Target, an OCP N-terminal domain-containing protein from bacteria: MTYTQTSDPTIREHVQAWQKLDVDQQLALFWFIYKEMGGSITPAAPGASTVSPEIAEGLFNQVKELSHEQQLQVQRDLINKVDTQISREYGSLGDTTKLLFWYRLSQGMDNGTIIPVPSDYQLPSESKALFGRIQGLGFEQQITLFRDYVSPMGTGAKAGAEI

Starting binder, a nanobody (VHH): QVQLVESGGGLVQAGGSLRLSCAASGFIDDIDAMAWYRQAPGKEREWVAAIIIFMEGAKYADSVKGRFTISRDNAKNTVYLQMNSLKPEDTAVYYCYVLSSGEYWGQGTQVTVSA

This is the structural model for those sequences.
């Protein structure tokens, strides 16, 4: 019956630890968490999404048309908040749409349309330890972790976006 | 002020079915997930089922998989839980839950399954 703003310090600590990793380690960790979470999802659920997928799909399609090296650079630019057209477009998205965008990227990495993490990649010790702590979180904590991690990426919306 | 309101609870015999509904009374910005939790007397609240909006899918606790189905009305912020083949151990207060930038909880609806 009530609203409670998330204030879990464990999630904040994990996001901060994630953000301190080298950028390519951050992306690799994202992939491993995506694989962990996706293993138990039932895609046939009726009415599963009301997010405007057209916006996330549009941005995903821009990235899909780039070379694999350029796709990787886009992902790095989002994390590093480099001011590009894609970073500004991403920054204007609502948080759930940002999550959908990253989910689409991860699906593309599964089928090879987006530059994949090599199949024999192993997380370095620091990333592996953090991955283990994230695996111990409850369902709602893992989703909050993803939101808090992807929300600050990219650059801010242009001035007057709300006007 | 936004409130989550559950309905559809009640008393039912084992093997029976119930359909729970949950409606929001106002705007909830950027929903990531909608879920059902339950709490039996003297026990901790436990997760039952969820719709993960950005993954366009659902997840179920092992104890209810195959018997319960979570769904959502695309035009509304309304979530449903279809509960089939009910067992006495499903007896609990069922809570609607919405996850966005924060958490929203309903006040709960009682489900009682008699032997």
């Amino acid at each position: 019956m009530t609203y409670t703003q998330t204030s879990d310090p464990t999630i904040r600590e994990h996001v901060q630890a994630w953000q301190k990793l080298d950028v390519d380690q951050q992306l690799a960790l994202f992939w491993f968490i995506y694989k962990e979470m996706g293993g138990s999802i039932t895609p046939a659920a009726p009415g599963a999404s009301t997010v405007s997928p057209e916006i996330a799909e549009g941005l995903f399609n821009q990235v899909k048309e780039l070379s694999h090296e350029q796709q990787l650079q886009v992902q790095r630019d989002l994390i590093n908040k480099v001011d590009t057209q894609i970073s500004r477009e991403y920054g204007s998205l609502g948080d759930t749409t940002k999550l959908l965008f990253w989910y689409r990227l991860s699906q593309g990495m599964d089928n090879g349309t987006i530059i994949p993490v090599p199949s024999d990649y192993q997380l370095p010790s620091e990333s592996k330890a953090l991955f283990g702590r994230i695996q111990g979180l409850g369902f709602e904590q893992q989703i909050t972790l993803f939101r808090d991690y992807v929300s600050p990426m990219g650059t801010g919306a242009k001035a007057g976006a709300e006007i | 002020q936004v409130q989550l309101v559950e309905s559809g609870g009640g008393l039912v015999q084992a093997g029976g079915s119930l359909r729970l509904s949950c409606a929001a009374s106002g705007f909830i910005d950027d929903i990531d997930a909608m879920a059902w939790y339950r709490q039996a007397p003297g026990k901790e609240r436990e997760w039952v089922a969820a719709i993960i909006i950005f993954m366009e899918g659902a997840k179920y606790a092992d104890s209810v998989k195959g018997r319960f189905t979570i769904s959502r009305d695309n035009a509304k912020n309304t979530v449903y839980l279809q509960m089939n083949s009910l067992k006495p151990e499903d007896t609990a207060v069922y809570y609607c839950y919405v996850l966005s930038s924060g958490e929203y909880w309903g006040q709960g609806t009682q489900v009682t399954v008699s032997a």

The site combines a helical surface of the target, including Thr96, Leu99, Leu100, Phe139, Glu140, Ile143 and Arg147, with the loop running from Gly39 to Val51. The starting binder meets it mostly through CDR1 and CDR2, with further contacts from CDR3 and the framework. Numbering is sequential along each chain and follows no antibody scheme.

Nothing here is measured in the lab: the structures are computed, and each effect is called from how a prediction model rates the interface. Every mutant makes its swaps in the template, the best binder so far, and is compared with it.

## Mutant 1: position 32

p.Asp32Gln, in CDR1, is predicted to be beneficial and becomes the template. Asp32 hydrogen-bonds to target Thr96 and forms a salt bridge with target Arg147. Gln32 gives up the charge but hydrogen-bonds to both, while binder Asp30 adds hydrogen bonds to Thr96. A longer, neutral amide may span this gap more comfortably.

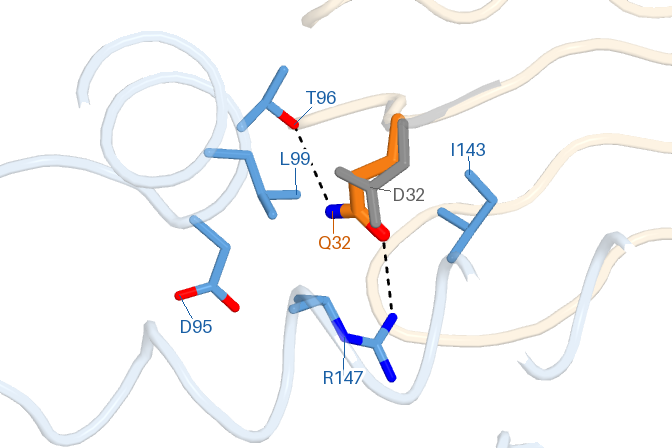
p.Asp32Gln with target Thr96, Leu99 and Arg147; in the close-ups, old side chains are gray, new ones orange and target residues blue. Dashes in these pictures mark polar contacts in a single prediction; some don't hold up in repeat predictions, and the text doesn't count them.

## Mutant 2: positions 31 and 56

p.Ile31Pro/p.Glu56Phe outperforms the template in silico, and both swaps carry forward. In CDR1, Pro31 retains the backbone hydrogen bond to target Thr96 and adds contact with Thr50. In CDR2, Glu56's salt bridge to target Arg104 gives way to a phenyl ring resting against target Ser49, Val51, Pro53 and Leu100, plus a backbone hydrogen bond to Ala44. Covering this largely nonpolar patch could explain the gain, as could proline stiffening its loop; neither swap is tested alone.

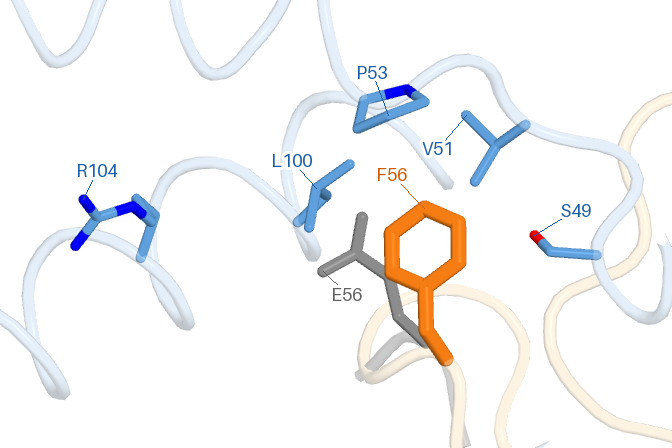
p.Glu56Phe with target Ser49, Val51, Pro53, Leu100 and Arg104.

## Mutant 3: positions 32 and 53

p.Gln32Ser/p.Ile53Ser is predicted to be strongly deleterious. Ser32 still hydrogen-bonds to target Thr96 but no longer reaches Arg147 or Leu99. In CDR2, Ser53 keeps the backbone bond to target Ser49 but loses isoleucine's packing against Val51 and Thr96. Both serines probably leave space unfilled.

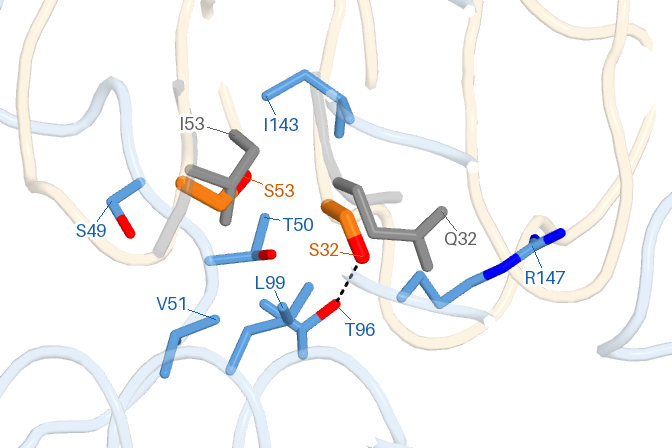
p.Gln32Ser/p.Ile53Ser with target Ser49, Val51, Thr96, Leu99 and Arg147.

## Mutant 4: position 32

The effect of p.Gln32His is predicted to be neutral, so Gln32 stays. Histidine reproduces glutamine's hydrogen bonds to target Thr96 and Arg147, though not its contact with Leu99. Linking those polar partners appears to matter more than the exact side chain.

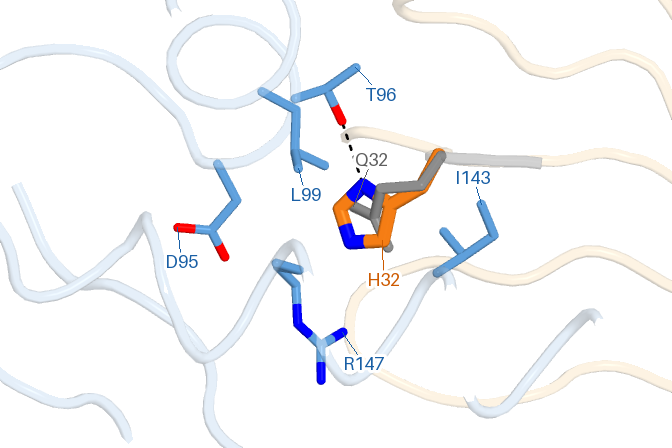
p.Gln32His with target Thr96, Leu99 and Arg147.

## Mutant 5: position 54

p.Phe54Tyr, in CDR2, underperforms in silico. Both rings sit against target Leu99, Leu100 and Ile143, so the contacts do not explain the drop. One possibility is the cost of burying a hydroxyl among hydrophobic side chains without a hydrogen-bond partner.

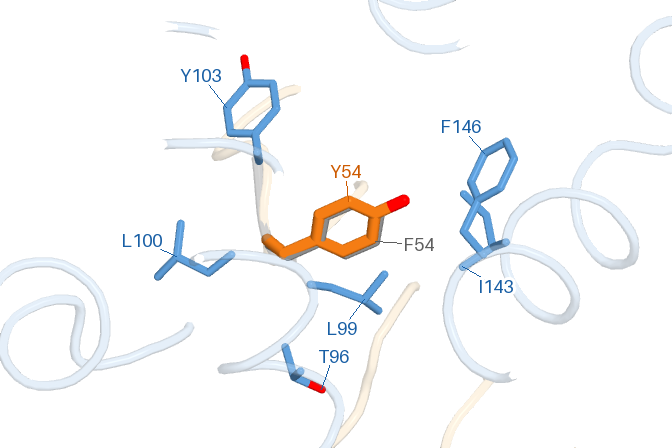
p.Phe54Tyr with target Leu99, Leu100, Ile143 and Phe146.

## Mutant 6: positions 29, 32 and 54

p.Asp29Ser/p.Gln32Leu/p.Phe54Ser underperforms by a wide margin in silico, and no reliable complex emerges. Leucine cannot make Gln32's side-chain hydrogen bonds, and serine lacks the bulk to replace Phe54 against the target's hydrophobic patch. Either loss could outweigh removing Asp29's negative charge from near target Glu162.

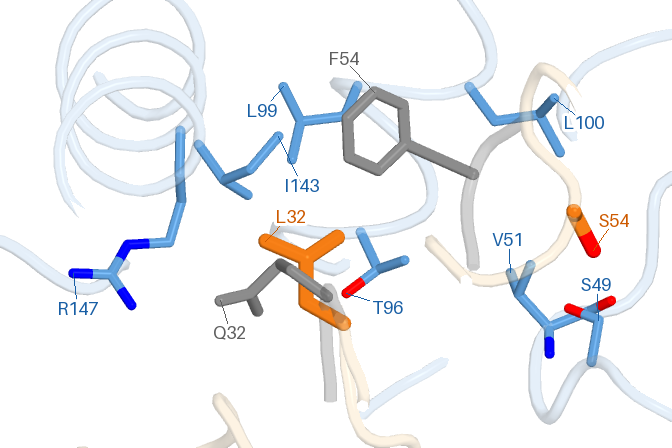
p.Phe54Ser and p.Gln32Leu, laid onto the template's pose, with target Thr96, Leu99, Leu100, Ile143 and Arg147.

## Mutant 7: position 55

In CDR2, p.Met55Ile is predicted to be deleterious. Isoleucine touches target Ile41 and Tyr103 just as methionine does, leaving no evident cause in the contacts. A flexible, unbranched chain may simply fit there better than a β-branched one.

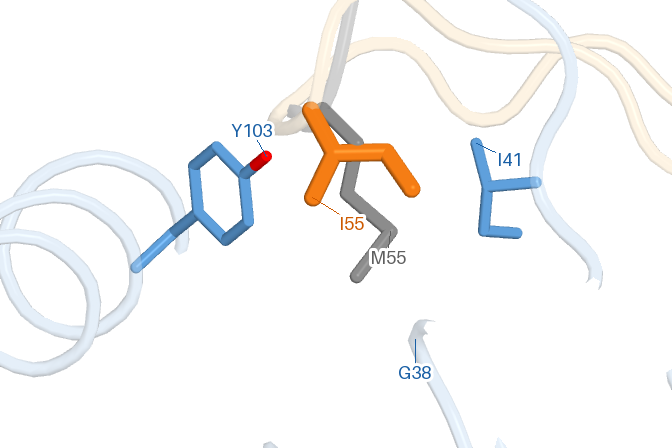
p.Met55Ile with target Gly38, Ile41 and Tyr103.

## Mutant 8: positions 31, 32 and 55

p.Pro31Ile/p.Gln32Glu/p.Met55Ile is predicted to be highly deleterious. Glu32 forms a salt bridge with target Arg147 but drops the hydrogen bond to Thr96, and Ile31 only grazes that threonine. Binder Asp30 also loses its bonds to the backbone of target Asp95 and Thr96. CDR1 thus seems to loosen despite the new charge pair, and Ile55, unfavorable by itself, probably adds to the loss.

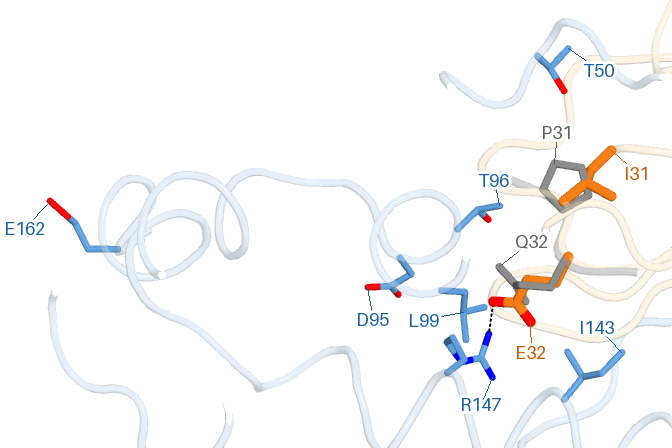
p.Gln32Glu and p.Pro31Ile with target Thr50, Asp95, Thr96 and Arg147.

## Mutant 9: position 53

p.Ile53Val is predicted to be neutral, and the template keeps Ile53. Valine preserves the packing against target Val51 and Thr96, although the backbone hydrogen bond to Ser49 disappears. A slightly smaller branched hydrophobe is apparently enough.

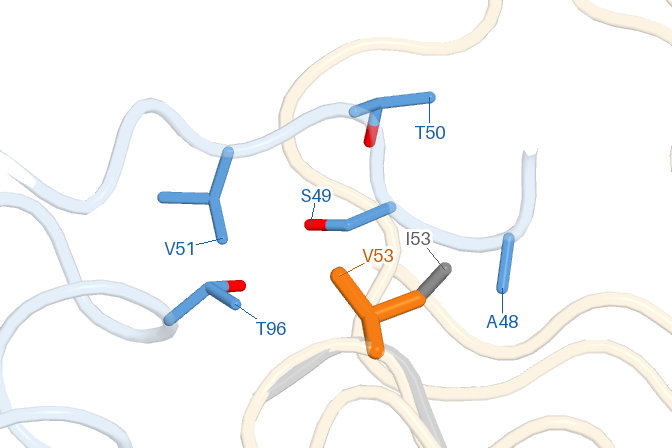
p.Ile53Val with target Ser49, Val51 and Thr96.

## Mutant 10: position 30

The CDR1 swap p.Asp30Ser underperforms the template in silico. Asp30 hydrogen-bonds to the backbone of target Asp95 and Thr96 and to the Thr96 side chain; Ser30 holds on to Thr96 only through its own backbone. The carboxylate's bonds seem worth more than any repulsion from nearby target Asp95 and Glu162.

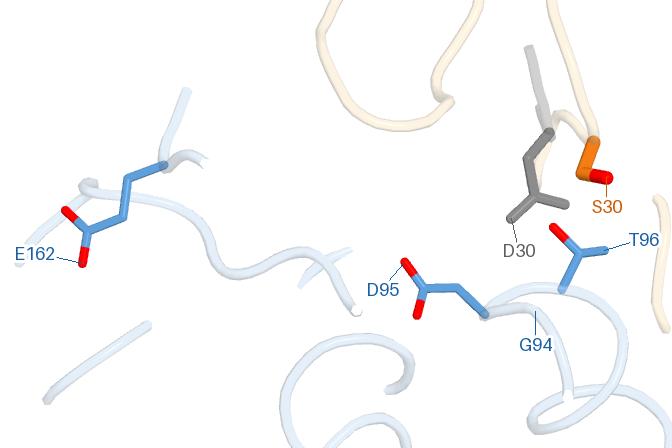
p.Asp30Ser with target Gly94, Asp95, Thr96 and Glu162.

## Mutant 11: positions 58 and 101

p.Ala58Gly/p.Ser101Gly is predicted to be severely deleterious, leaving the binder's placement uncertain. In the template, CDR2's Ala58 pairs backbone to backbone with target Thr42, while CDR3's Ser101 merely brushes target Thr4 and Arg147. Glycine could make the same backbone bond, so lost side-chain contacts explain little. Added loop flexibility is a possible cause.

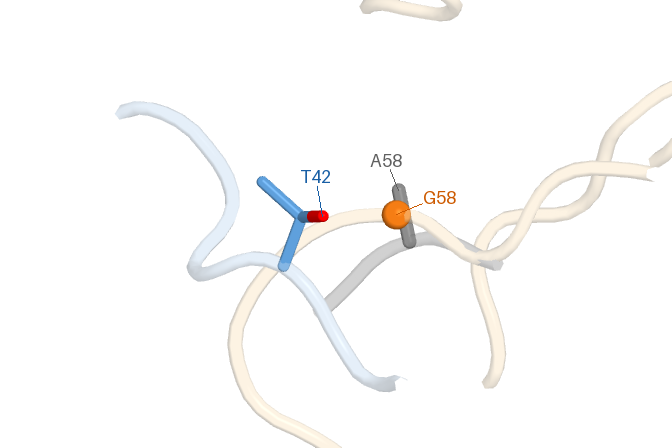
p.Ala58Gly, laid onto the template's pose, with target Thr42.

## Mutant 12: positions 30, 33 and 34

p.Asp30His/p.Ala33Met/p.Met34Thr, all in CDR1, underperforms badly in silico and yields no trustworthy docking. It removes the Asp30 carboxylate and puts a long side chain where small Ala33 meets target Phe139. Met34 has little contact with the target, so its replacement may instead disturb the binder's own packing. Their separate effects are unknown.

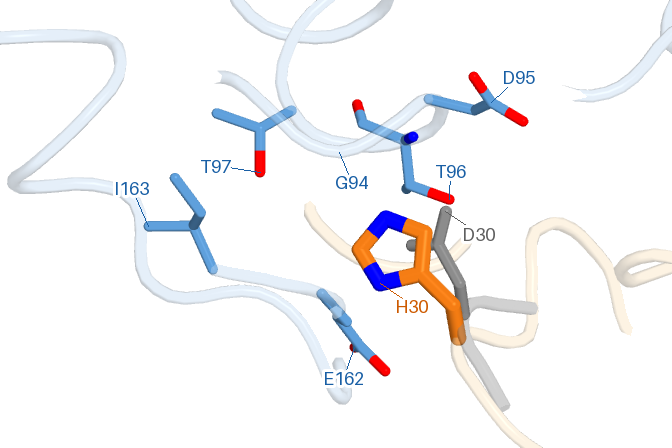
p.Asp30His, laid onto the template's pose, with target Asp95, Thr96 and Glu162.

## Mutant 13: positions 29, 30 and 97

p.Asp29Met/p.Asp30Phe/p.Tyr97Ser is predicted to be strongly deleterious, with no dependable binding mode. The CDR1 swaps remove negative charge near target Glu162, but phenylalanine cannot supply Asp30's side-chain hydrogen bonds. In CDR3, serine also removes the Tyr97 ring that lies against target Glu140. Both losses may contribute.

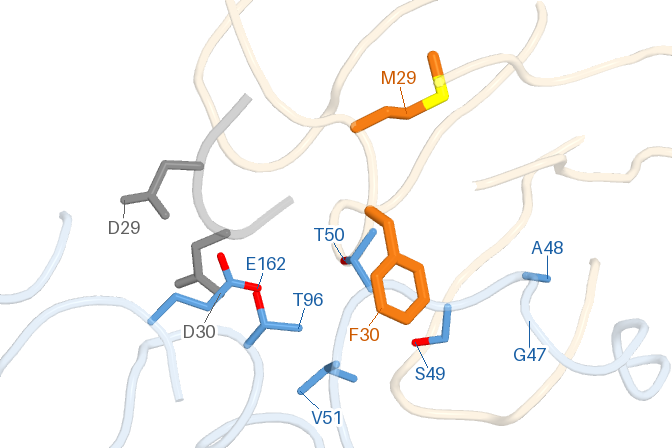
p.Asp30Phe and p.Asp29Met, laid onto the template's pose, with target Ser49, Thr50, Thr96 and Glu162.

## Mutant 14: positions 32 and 58

In silico, p.Gln32Tyr/p.Ala58Gln greatly underperforms the template. Tyr32 presses against target Thr96, Leu99, Ile143 and Arg147 without glutamine's hydrogen bonds, and binder Ala33 loses touch with target Phe139. Gln58 keeps the backbone bond to target Thr42 and adds contact with Ala44. The lost polar bonds at 32 are the likelier cause, though the swaps are not separated.

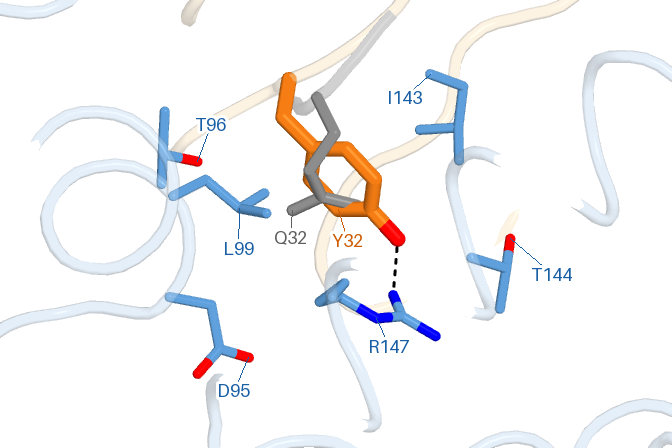
p.Gln32Tyr with target Thr96, Leu99, Ile143 and Arg147.

## Mutant 15: positions 34, 54 and 57

p.Met34Glu/p.Phe54Leu/p.Gly57Met is predicted to be very deleterious, and the complex cannot be modelled with confidence. Leucine removes the Phe54 ring from the target's hydrophobic patch. Methionine may crowd the stretch from target Ile41 to Ala44, which Gly57 skims, and Glu34 puts a charge at a position that usually faces a nanobody's core. Any of these could be responsible.

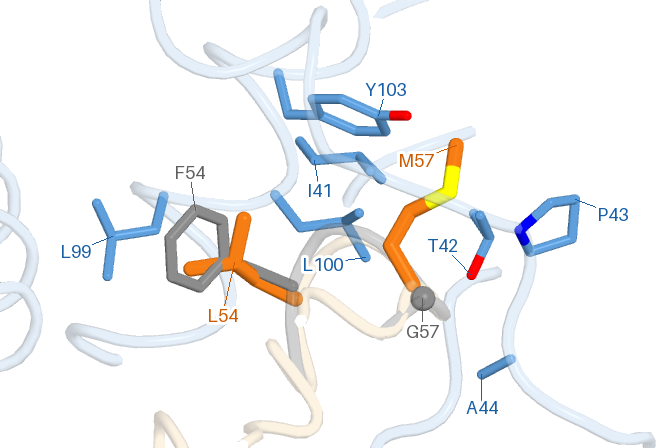
p.Phe54Leu and p.Gly57Met with target Ile41, Thr42, Ala44, Leu99 and Leu100.

## Mutant 16: positions 33, 58 and 103

p.Ala33Ser/p.Ala58Thr/p.Glu103Lys is predicted to be beneficial, and all three swaps enter the template. Ser33 trades alanine's contact with target Phe139 for a hydrogen bond to Glu140, which binder Trp47 now also bonds to in place of Tyr37. Thr58 keeps the backbone pairing with target Thr42, bonds to that backbone through its hydroxyl and touches Ala44. In CDR3, Lys103 lies loosely near target Asp8 and Glu162, whereas Glu103 is near Glu140, so the charge reversal may suit these acidic surroundings. No single swap can be credited.

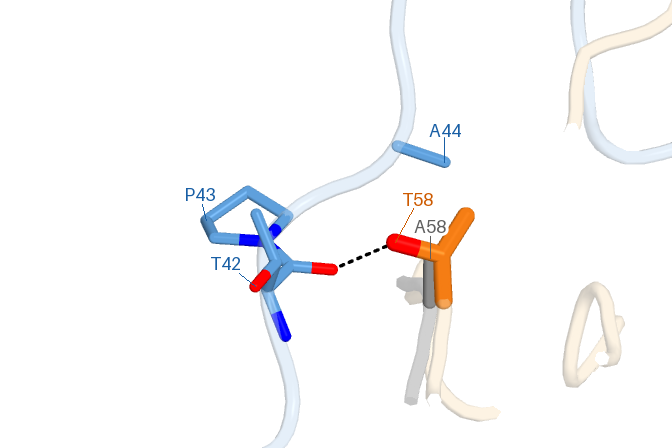
p.Ala58Thr with target Thr42, Pro43 and Ala44.

## The resulting design

Mutant 16 is the best overall. It has a confidently modelled interface and far outperforms the starting binder in silico, carrying p.Ile31Pro/p.Asp32Gln/p.Ala33Ser/p.Glu56Phe/p.Ala58Thr/p.Glu103Lys.

Its sequence: QVQLVESGGGLVQAGGSLRLSCAASGFIDDPQSMAWYRQAPGKEREWVAAIIIFMFGTKYADSVKGRFTISRDNAKNTVYLQMNSLKPEDTAVYYCYVLSSGKYWGQGTQVTVSA

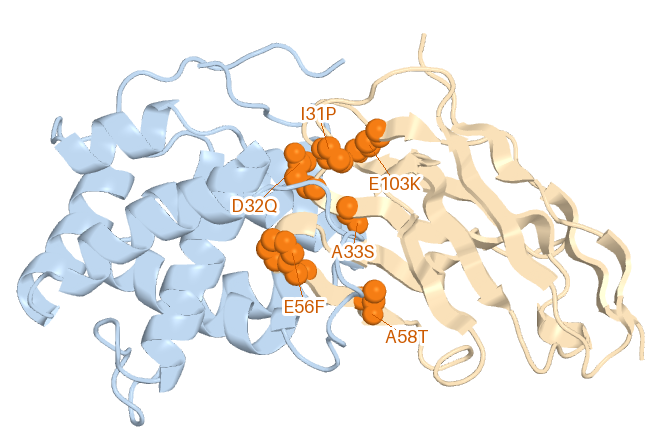
The whole final complex, with the target pale blue, the binder pale orange and side chains that differ from the start as orange spheres.

## What the target wants

In CDR1, the predictions favor hydrogen bonding around target Thr96: Asp at binder position 30, and Gln or His at 32 to reach Arg147 as well. In CDR2 they favor hydrophobic side chains: Ile or Val at 53 against target Val51, Phe at 54 against Leu99, Leu100 and Ile143, and Met at 55 beside Tyr103.

Other features are favored only in combination. Pro31 comes with Phe56, which covers target Val51, Pro53 and Leu100. Small hydroxyl side chains at 33 and 58, bonding to target Glu140 and Thr42, come with Lys103.

The predictions argue against Ser30, Tyr54 and Ile55, each unfavorable alone, and against keeping a salt bridge from position 32 for its own sake. With less certainty, they also disfavor short or bulky nonbonding side chains at 32, serine at 53 or 54, and new glycines in the binding loops.